Designing a minibinder for a DUF1636 protein

The target is a DUF1636 domain-containing protein from Acidisoma.

Target sequence: MANDVTPQTNLHICITCGHPDEPRPGLTLHDLVASLMTEDEPFTLRAVKCLARCGEGCSLAVTAPGKWGYLLSRLTPDLAADILTYARAYAAHETGALLPSRRPESLRHNVVVGRIPAMETAP

Starting binder sequence: SSEDLAMDAMRRIIAAPHNAEAVYREVKREGRRRISSPRELKNYEIRISMVKEIVKFEAERRAAAAN

The two are predicted to dock like this:
């Protein structure tokens, strides 16, 4: 596939530090998603330290140049497979604005925080 | 509306990649003044915090790639 050289889509999973002696659910989610990925994923997995301390579960964002980004929250590590499915669909979508029906059921409504303006501008 | 405030705040952070932290603090203060719903304020703060960190990360990546 001609588009597999450098994925332009990013999946940012917040791994904001938890207590050193306790599981960090954002890091657990990040590692689970990484374990499910294949070599030819249309996105890059990124760790980010958002420091929002929302207390309502894990957070992630999907971004790509020229596309709407989306922030999801209230997630748990057991959603790793659904998140992978979502990131693939987001990467394939021209504008990033996936209709709820195009997302796994777990990621349709209660977890979507909102849109993020396009991050990247071509130099 | 709180959505309009959030969009404006995120665009301001994105437009200032080398000053993202200072802009973030400014828009966080504005949200606390203008958003009365605790749920909407929490969503607002999560969004601007995530955007700030992504913008800083991308700015650092670009600086490293330029060298």
């Amino acid at each position: 596939m001609a588009n597999d050289v450098t994925p332009q889509t990013n999946l940012h999973i917040c791994i904001t530090c938890g207590h050193p002696d306790e599981p960090r659910p954002g890091l657990t989610l990040h590692d689970l998603v990484a374990s499910l990925m294949t070599e030819d994923e249309p996105f890059t997995l990124r760790a980010v330290k958002c420091l929002a301390r929302c207390g309502e579960g894990c957070s992630l964002a999907v971004t790509a140049p020229g596309k709407w980004g989306y922030l999801l929250s209230r997630l748990t590590p057991d959603l790793a497979a659904d998140i992978l499915t979502y990131a693939r669909a987001y990467a394939a979508h021209e504008t990033g604005a996936l209709l709820p029906s195009r997302r796994p059921e777990s990621l349709r409504h209660n977890v979507v925080v909102g849109r993020i303006p396009a991050m990247e501008t071509a130099p | 509306s709180s959505e309009d405030l959030a969009m404006d705040a995120m665009r301001r952070i994105i437009a200032a990649p080398h000053n993202a932290e200072a802009v973030y603090r400014e828009v966080k203060r504005e949200g606390r003044r203008r958003i009365s719903s605790p749920r909407e304020l929490k969503n607002y703060e999560i969004r601007i915090s995530m955007v700030k960190e992504i913008v800083k990360f991308e700015a650092e990546r670009r600086a490293a790639a330029a060298n």

Every structure described here, and every conclusion about binding, comes from computational prediction rather than measurement.

Problem: Would p.Val51Met, in the binder's third helix, alter predicted binding to the target?

Solution: No, predicted binding is essentially the same. Valine touches target Ile116, and the longer methionine also reaches Met119, as does binder Glu58. The extra nonpolar contact brings no evident benefit, and the starting design stays.

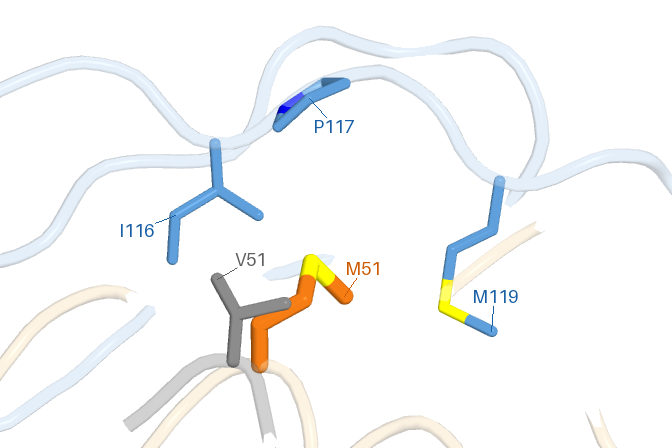
The p.Val51Met change near target Ile116, Pro117 and Met119, with the old side chain gray, the new one orange and target residues blue. These views use one predicted model apiece and draw its polar contacts as dashes; the discussion ignores those that don't recur across predictions.

Problem: True or false: p.Ile46Met would cost the binder some predicted binding.

Solution: False; it is predicted to gain, and this becomes the best design so far. In the third helix, isoleucine rests against target Cys54 and Leu71, whereas methionine only grazes these, along with Ser59, Ser73 and Val113. Binder Asn43 gains a hydrogen bond to the target's Val113 backbone, while binder Met50 loses touch with Ser59. A flexible, unbranched side chain may let the helix settle more comfortably.

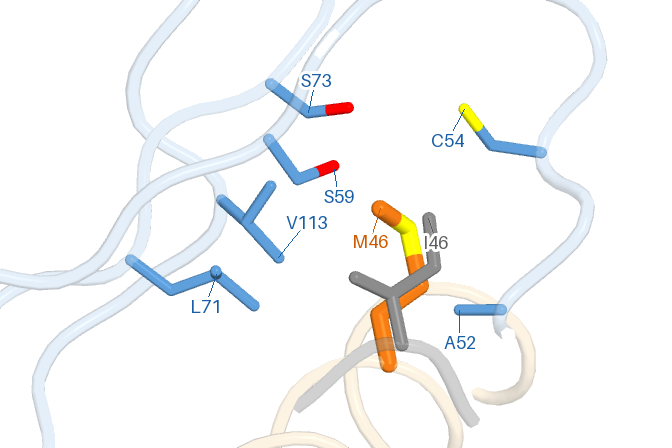
The p.Ile46Met change near target Cys54, Ser59, Leu71, Ser73 and Val113.

Problem: Does predicted binding survive p.Phe57Tyr intact?

Solution: Yes, it is expected to stay about level. In the best design so far, this third-helix phenylalanine has no steady contact. Tyrosine lies against target Arg46 and hydrogen-bonds to it, but such a bond may do little more than replace one to water. Phenylalanine stays.

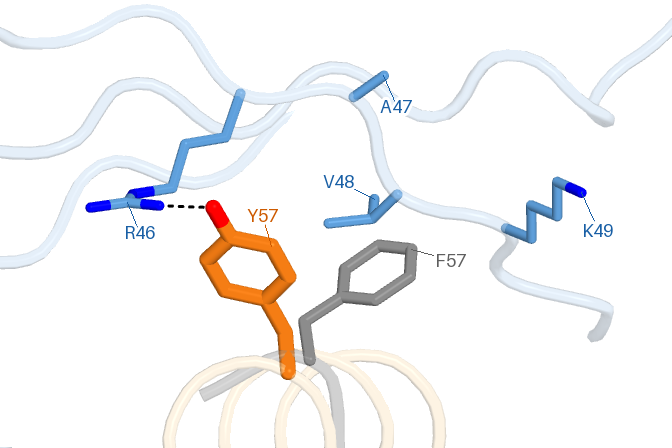
The p.Phe57Tyr change near target Arg46, Ala47, Val48 and Lys49.

Problem: Is the p.Glu58Met variant predicted to be better, worse or tied?

Solution: Tied in the prediction, so it is set aside. The third helix trades a salt bridge with target Arg46 for contact with Met119 and Glu120. Binder Asn43 and Ser49 also lose hydrogen bonds to the target backbone. The gains and losses may roughly cancel.

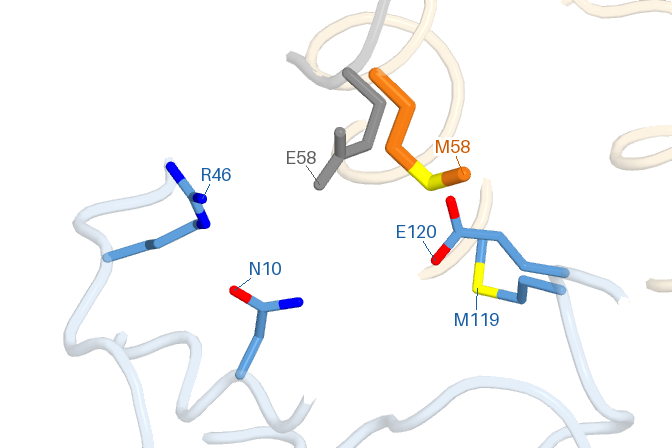
The p.Glu58Met change near target Arg46, Met119 and Glu120.

Problem: Would p.Arg47Gln + p.Met50Phe hurt the binder's modelled grip?

Solution: Yes, the pair is predicted to weaken binding and is dropped. Both sit in the third helix. Glutamine keeps arginine's contact with target Leu71 and its hydrogen bond to the Arg115 backbone, but touches Val113 instead of Gly114. Phenylalanine keeps methionine's contacts and adds target Cys14 and Ser59, yet binder Asn43 and Ser49 lose their hydrogen bonds to the target backbone. The rigid ring may displace its neighbors, though neither change can be blamed alone.

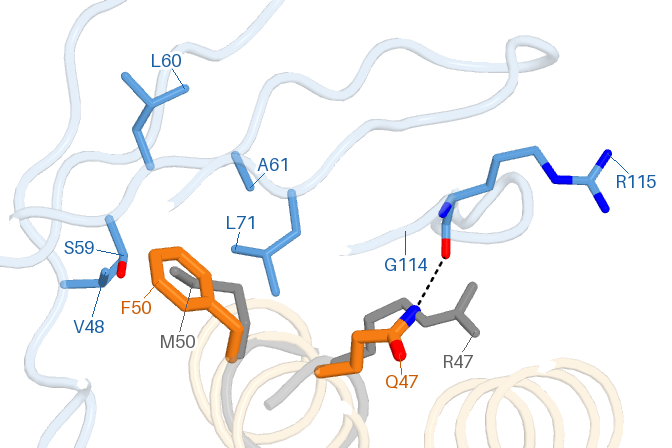
The p.Arg47Gln + p.Met50Phe changes near target Val48, Ser59, Leu60, Ala61, Leu71, Gly114 and Arg115.

Problem: Does p.Met7Trp + p.Ile14Tyr weaken predicted binding?

Solution: Yes, predicted binding falls, and the first helix keeps its original residues. Methionine touches target Trp68 and Pro117, and tryptophan adds Arg115 and Ile116. Tyrosine retains isoleucine's contacts with target Pro117 and Met119 and adds a hydrogen bond to the Pro117 backbone. These added contacts do not explain the decline.

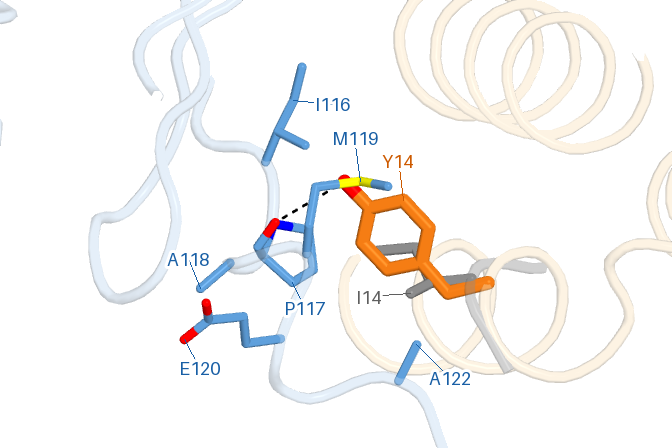
The p.Ile14Tyr change near target Ile116, Pro117, Ala118 and Met119.

Problem: Would p.Arg47Lys be expected to bind any differently from the best design so far?

Solution: Yes, more weakly in the prediction, so arginine stays. Lysine preserves the charge and touches target Leu71 and Val113, but loses the Gly114 contact and the hydrogen bond to the Arg115 backbone. Binder Asn43 loses its bond to the target too. Positive charge alone is apparently not enough here.

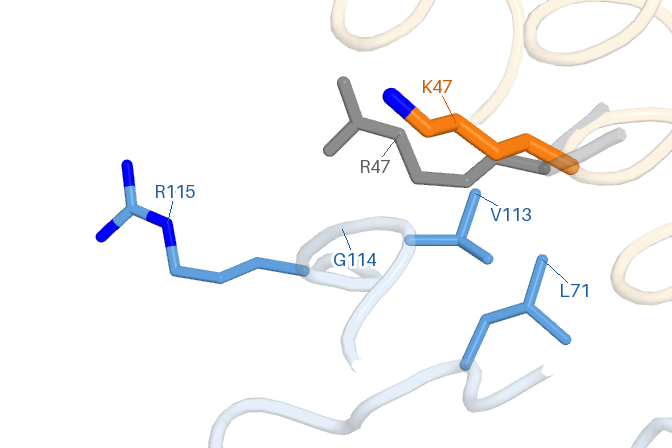
The p.Arg47Lys change near target Leu71, Val113, Gly114 and Arg115.

Problem: True or false: p.Phe57Glu would reduce predicted binding.

Solution: False; predicted binding improves, and this is now the best design so far. Phenylalanine had no steady partner, and glutamate only brushes target Arg46. Elsewhere, binder Lys42 meets target Glu56. A charged side chain may suit this seemingly exposed spot better than an aromatic ring, although the contacts say little.

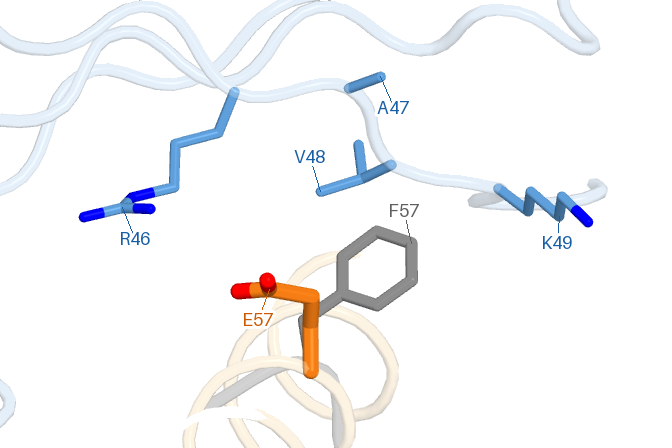
The p.Phe57Glu change near target Arg46, Ala47, Val48 and Lys49.

Problem: Does modelled binding survive p.Ala20Pro + p.Met46Ile intact?

Solution: No, it is predicted to weaken, and neither is kept. Binder position 20, in the second helix, has no steady target contact with either residue. Isoleucine exchanges methionine's light, scattered contacts for one with target Leu71, while binder Arg47 picks up Val113 and binder Met50 picks up Ser59. The result agrees with the earlier preference for methionine, but proline could also disturb its helix.

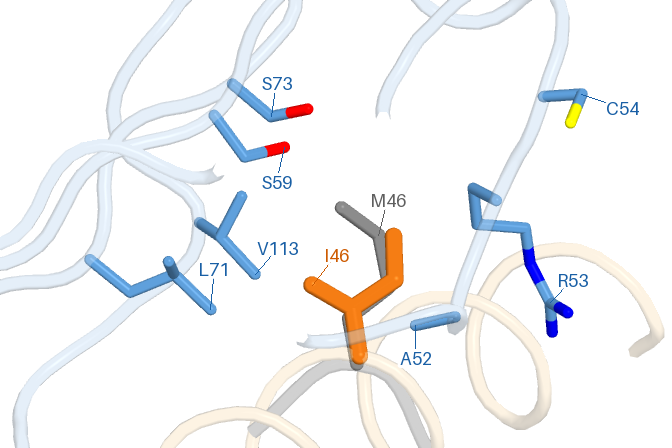
The p.Met46Ile change near target Cys54, Ser59, Leu71, Ser73 and Val113.

Problem: Which prediction fits p.Met10Ile + p.Arg61Tyr: better, worse or a tie?

Solution: Worse, by a large predicted margin, so both are discarded. In the first helix, isoleucine keeps methionine's contact with target Pro117 but loses Ile116. In the third, tyrosine lies against target Arg46 as arginine did, without the like charge. Binder Met50 loses target Ala61, although binder Arg47 and Glu58 gain contacts. Methionine's reach may matter at position 10, but this trial cannot separate the changes.

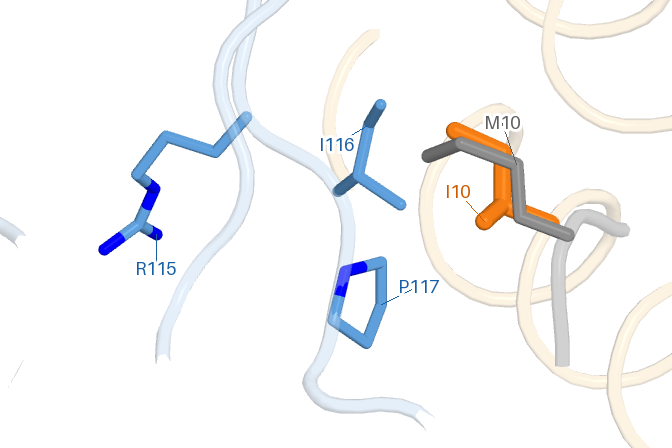
The p.Met10Ile change near target Arg115, Ile116 and Pro117.

Problem: Would p.Arg47Trp hurt the binder's predicted hold on the target?

Solution: Yes, binding is expected to weaken, and arginine remains. Tryptophan keeps the hydrogen bond to the target's Arg115 backbone and spreads over Leu71, Val113, Gly114 and Arg115. Binder Met46 and Met50 gain contacts too. The contacts leave the loss unexplained, but that hydrogen bond evidently cannot be the whole of arginine's advantage.

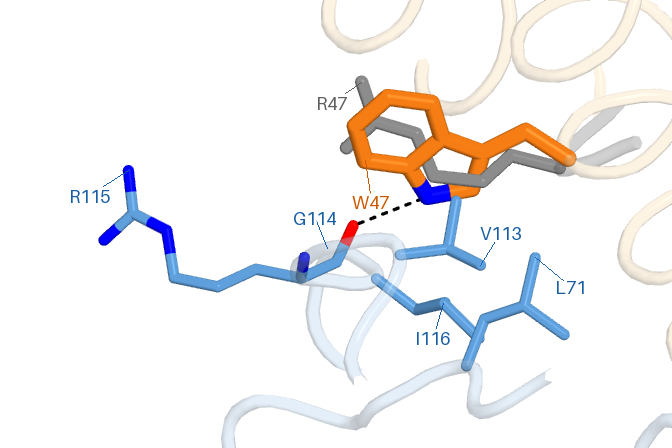
The p.Arg47Trp change near target Leu71, Val113, Gly114 and Arg115.

Problem: Does p.Glu53Asp + p.Glu57Lys weaken modelled binding?

Solution: No, the pair is predicted to strengthen it and becomes the best design so far. Glu53, in the binder's third helix, touched target Cys50; the shorter aspartate instead meets Val48 and Lys49 and hydrogen-bonds to the Lys49 backbone. One turn along, lysine skims target Ala47, Val48 and Lys49 rather than Arg46. Binder Met50 gains target Ser59, and binder Val51 gains Met119. The helix may be seated more snugly, though the credit cannot be divided.

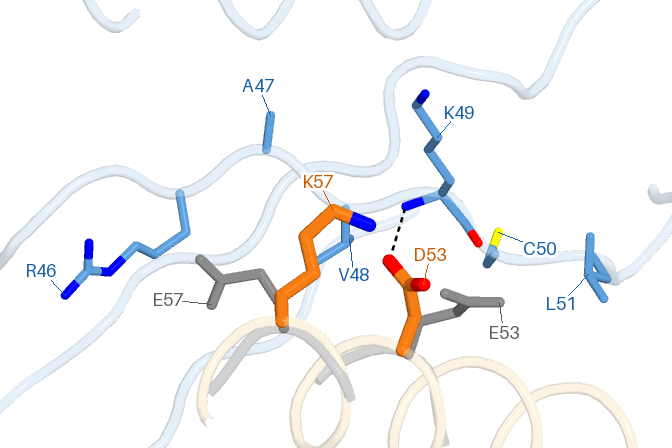
The p.Glu53Asp + p.Glu57Lys changes near target Arg46, Ala47, Val48, Lys49 and Cys50.

Problem: Would p.Arg11His + p.Arg62His make any difference to predicted binding?

Solution: Yes, predicted binding is weaker, and both arginines stay. In the first helix, histidine touches target Pro117 just as arginine did. In the third, the shorter, mostly neutral histidine loses Arg62's salt bridge with target Glu120 and finds no other partner. That is a plausible cause, though it is not tested alone.

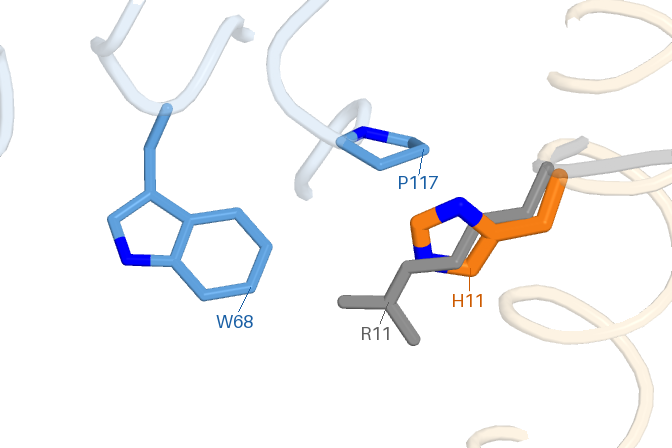
The p.Arg11His change near target Trp68 and Pro117.

Problem: True or false: p.Lys42Glu would sacrifice some predicted binding.

Solution: False; binding is predicted to hold about level, and lysine stays. This third-helix residue only grazes target Glu56, while glutamate has no steady contact. Binder Val51 also loses target Met119. Tolerance of a reversed charge suggests that position 42 contributes little.

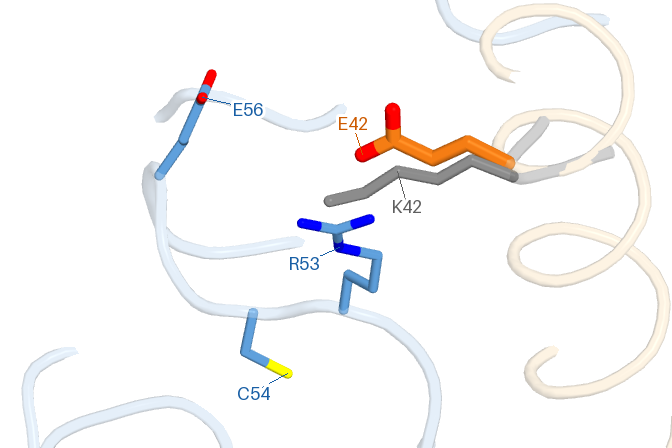
The p.Lys42Glu change near target Arg53, Cys54 and Glu56.

Problem: Does predicted binding come through p.Met50Arg intact?

Solution: No, it is predicted to fall sharply, so methionine stays. Methionine nestles among target Val48, Ser59, Leu60, Ala61 and Leu71. With arginine the binder docks differently, and the new side chain touches and hydrogen-bonds to target Ser35. Burying a charge in the original, largely nonpolar site is probably too costly.

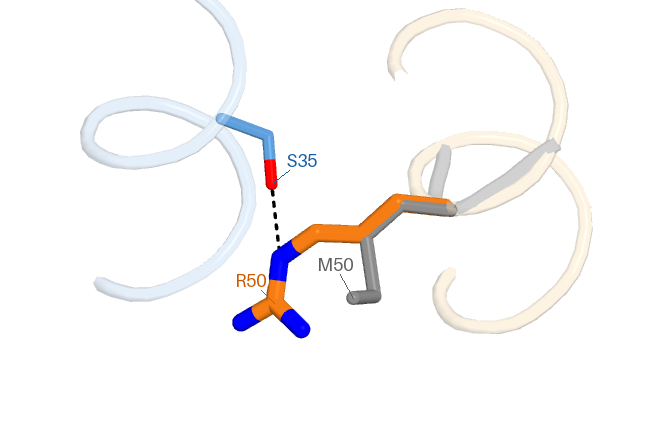
The p.Met50Arg change near target Ser35, with the old binder laid onto the new pose.

Problem: Does p.Ile54His come out better, worse or tied in the prediction?

Solution: Much worse in predicted binding, and isoleucine is retained. From the third helix, isoleucine touches target His12 and Met119, whereas histidine keeps only Met119. The binder shifts, pulling its Arg11 off target Pro117 and its Met50 off Val48 and Ser59. A flat, polar ring seems a poor substitute for this hydrophobic anchor.

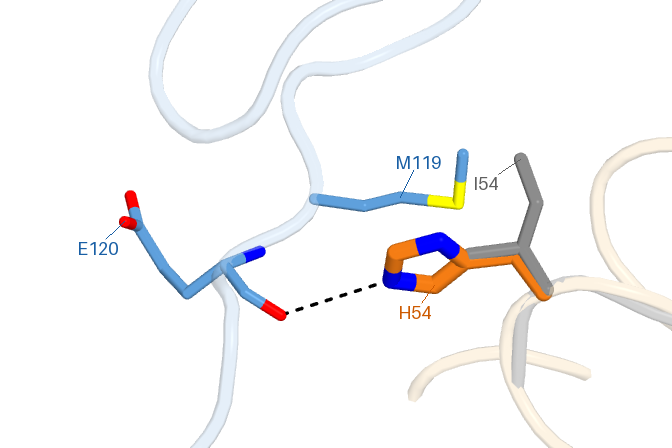
The p.Ile54His change near target Met119 and Glu120, with the old binder laid onto the new pose.

Problem: Would p.Arg47Asn loosen the binder's modelled grip?

Solution: Yes, weaker binding is predicted, and the change is dropped. Asparagine still touches target Leu71, but loses Gly114 and bonds to the backbone of Val113 instead of Arg115. Binder Met46 gains target Leu71, while binder Val51 loses Met119. Taken with the other replacements, this suggests the site suits arginine's combination of reach, flexibility and hydrogen bonding.

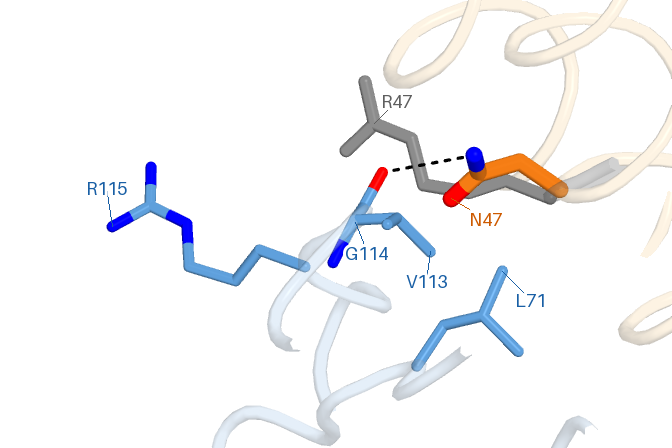
The p.Arg47Asn change near target Leu71, Val113, Gly114 and Arg115.

Problem: Does p.Met10Phe + p.Arg11Tyr weaken predicted binding?

Solution: Yes, the predicted loss is large, and neither is kept. Both first-helix rings still touch target Pro117, but position 10 trades Ile116 for Arg115. Binder Arg47 loses target Gly114 and its backbone hydrogen bond, binder Val51 loses Met119, and binder Arg39 comes near the like-charged target Arg74. The bulky pair may unsettle the interface despite new contacts with target Cys50. Both replacements of binder Met10 lose target Ile116, though neither is tried alone.

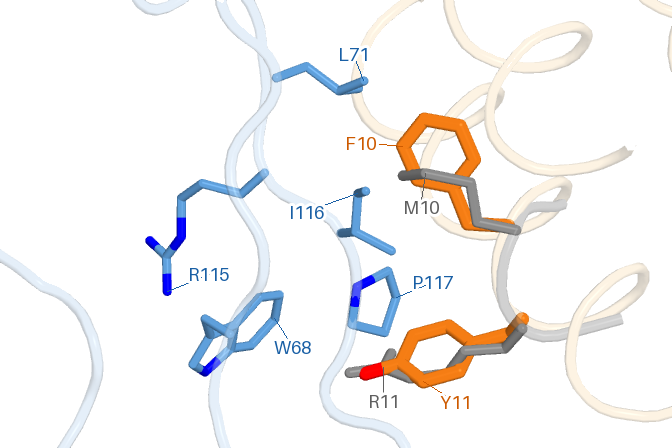
The p.Met10Phe + p.Arg11Tyr changes near target Trp68, Arg115, Ile116 and Pro117.

Problem: Would p.Val51Leu + p.Arg61Glu be predicted to bind any differently from the best design so far?

Solution: Yes, more weakly according to the prediction, so the pair is set aside. Leucine touches target Ile116 and Met119, as valine does. Glutamate turns a like-charge encounter with target Arg46 into a salt bridge, while binder Lys57 gains a hydrogen bond to the target's Ala47 backbone and binder Met46 meets Leu71. These contacts look favorable and do not account for the result.

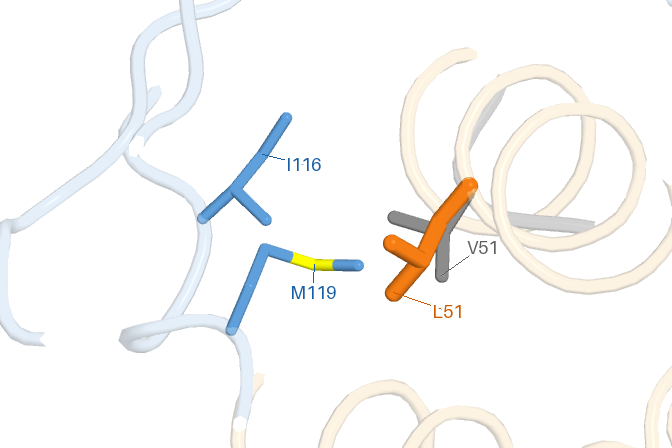
The p.Val51Leu change near target Ile116 and Met119.

The best design overall carries p.Ile46Met + p.Glu53Asp + p.Phe57Lys relative to the start. It is predicted to bind far better than the starting design, and its interface is modelled with confidence.

Final binder sequence: SSEDLAMDAMRRIIAAPHNAEAVYREVKREGRRRISSPRELKNYEMRISMVKDIVKKEAERRAAAAN

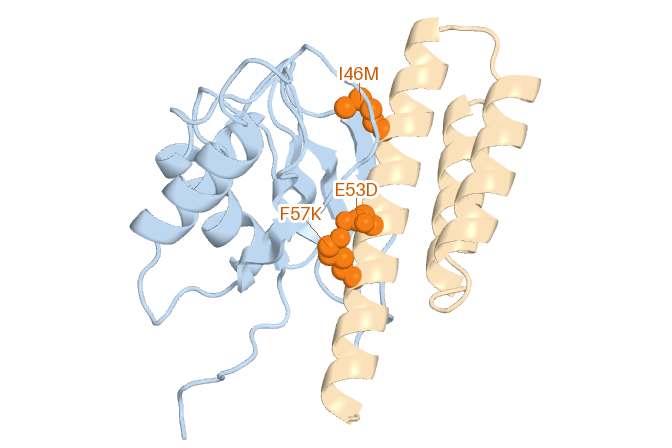
The whole final complex, with the target pale blue, the binder pale orange and the side chains that differ from the start as orange spheres.

Against this target, the predictions favor a hydrophobic center on the binder's third helix: flexible Met50 among target Val48, Leu60, Ala61 and Leu71, and aliphatic Ile54 against His12 and Met119. Beside them, valine suffices at position 51. On the first helix, they favor keeping Met7, Met10, Arg11 and Ile14 around target Pro117, with Met10 also reaching Ile116, although that evidence comes from paired changes.

Around this center, the predictions favor binder Arg47 and Asn43 bonding to the target backbone at Arg115 and Val113, and methionine over isoleucine at binder position 46. They also favor binder Asp53 bonding to the target's Lys49 backbone, paired with lysine at position 57, and probably binder Arg62 opposite target Glu120. Binder positions 42 and 58 look more forgiving.

The predictions argue against charged or polar residues at binder positions 50 and 54, against replacing Arg47, and against crowding the first helix with aromatic rings. An added contact or salt bridge does not by itself bring better predicted binding.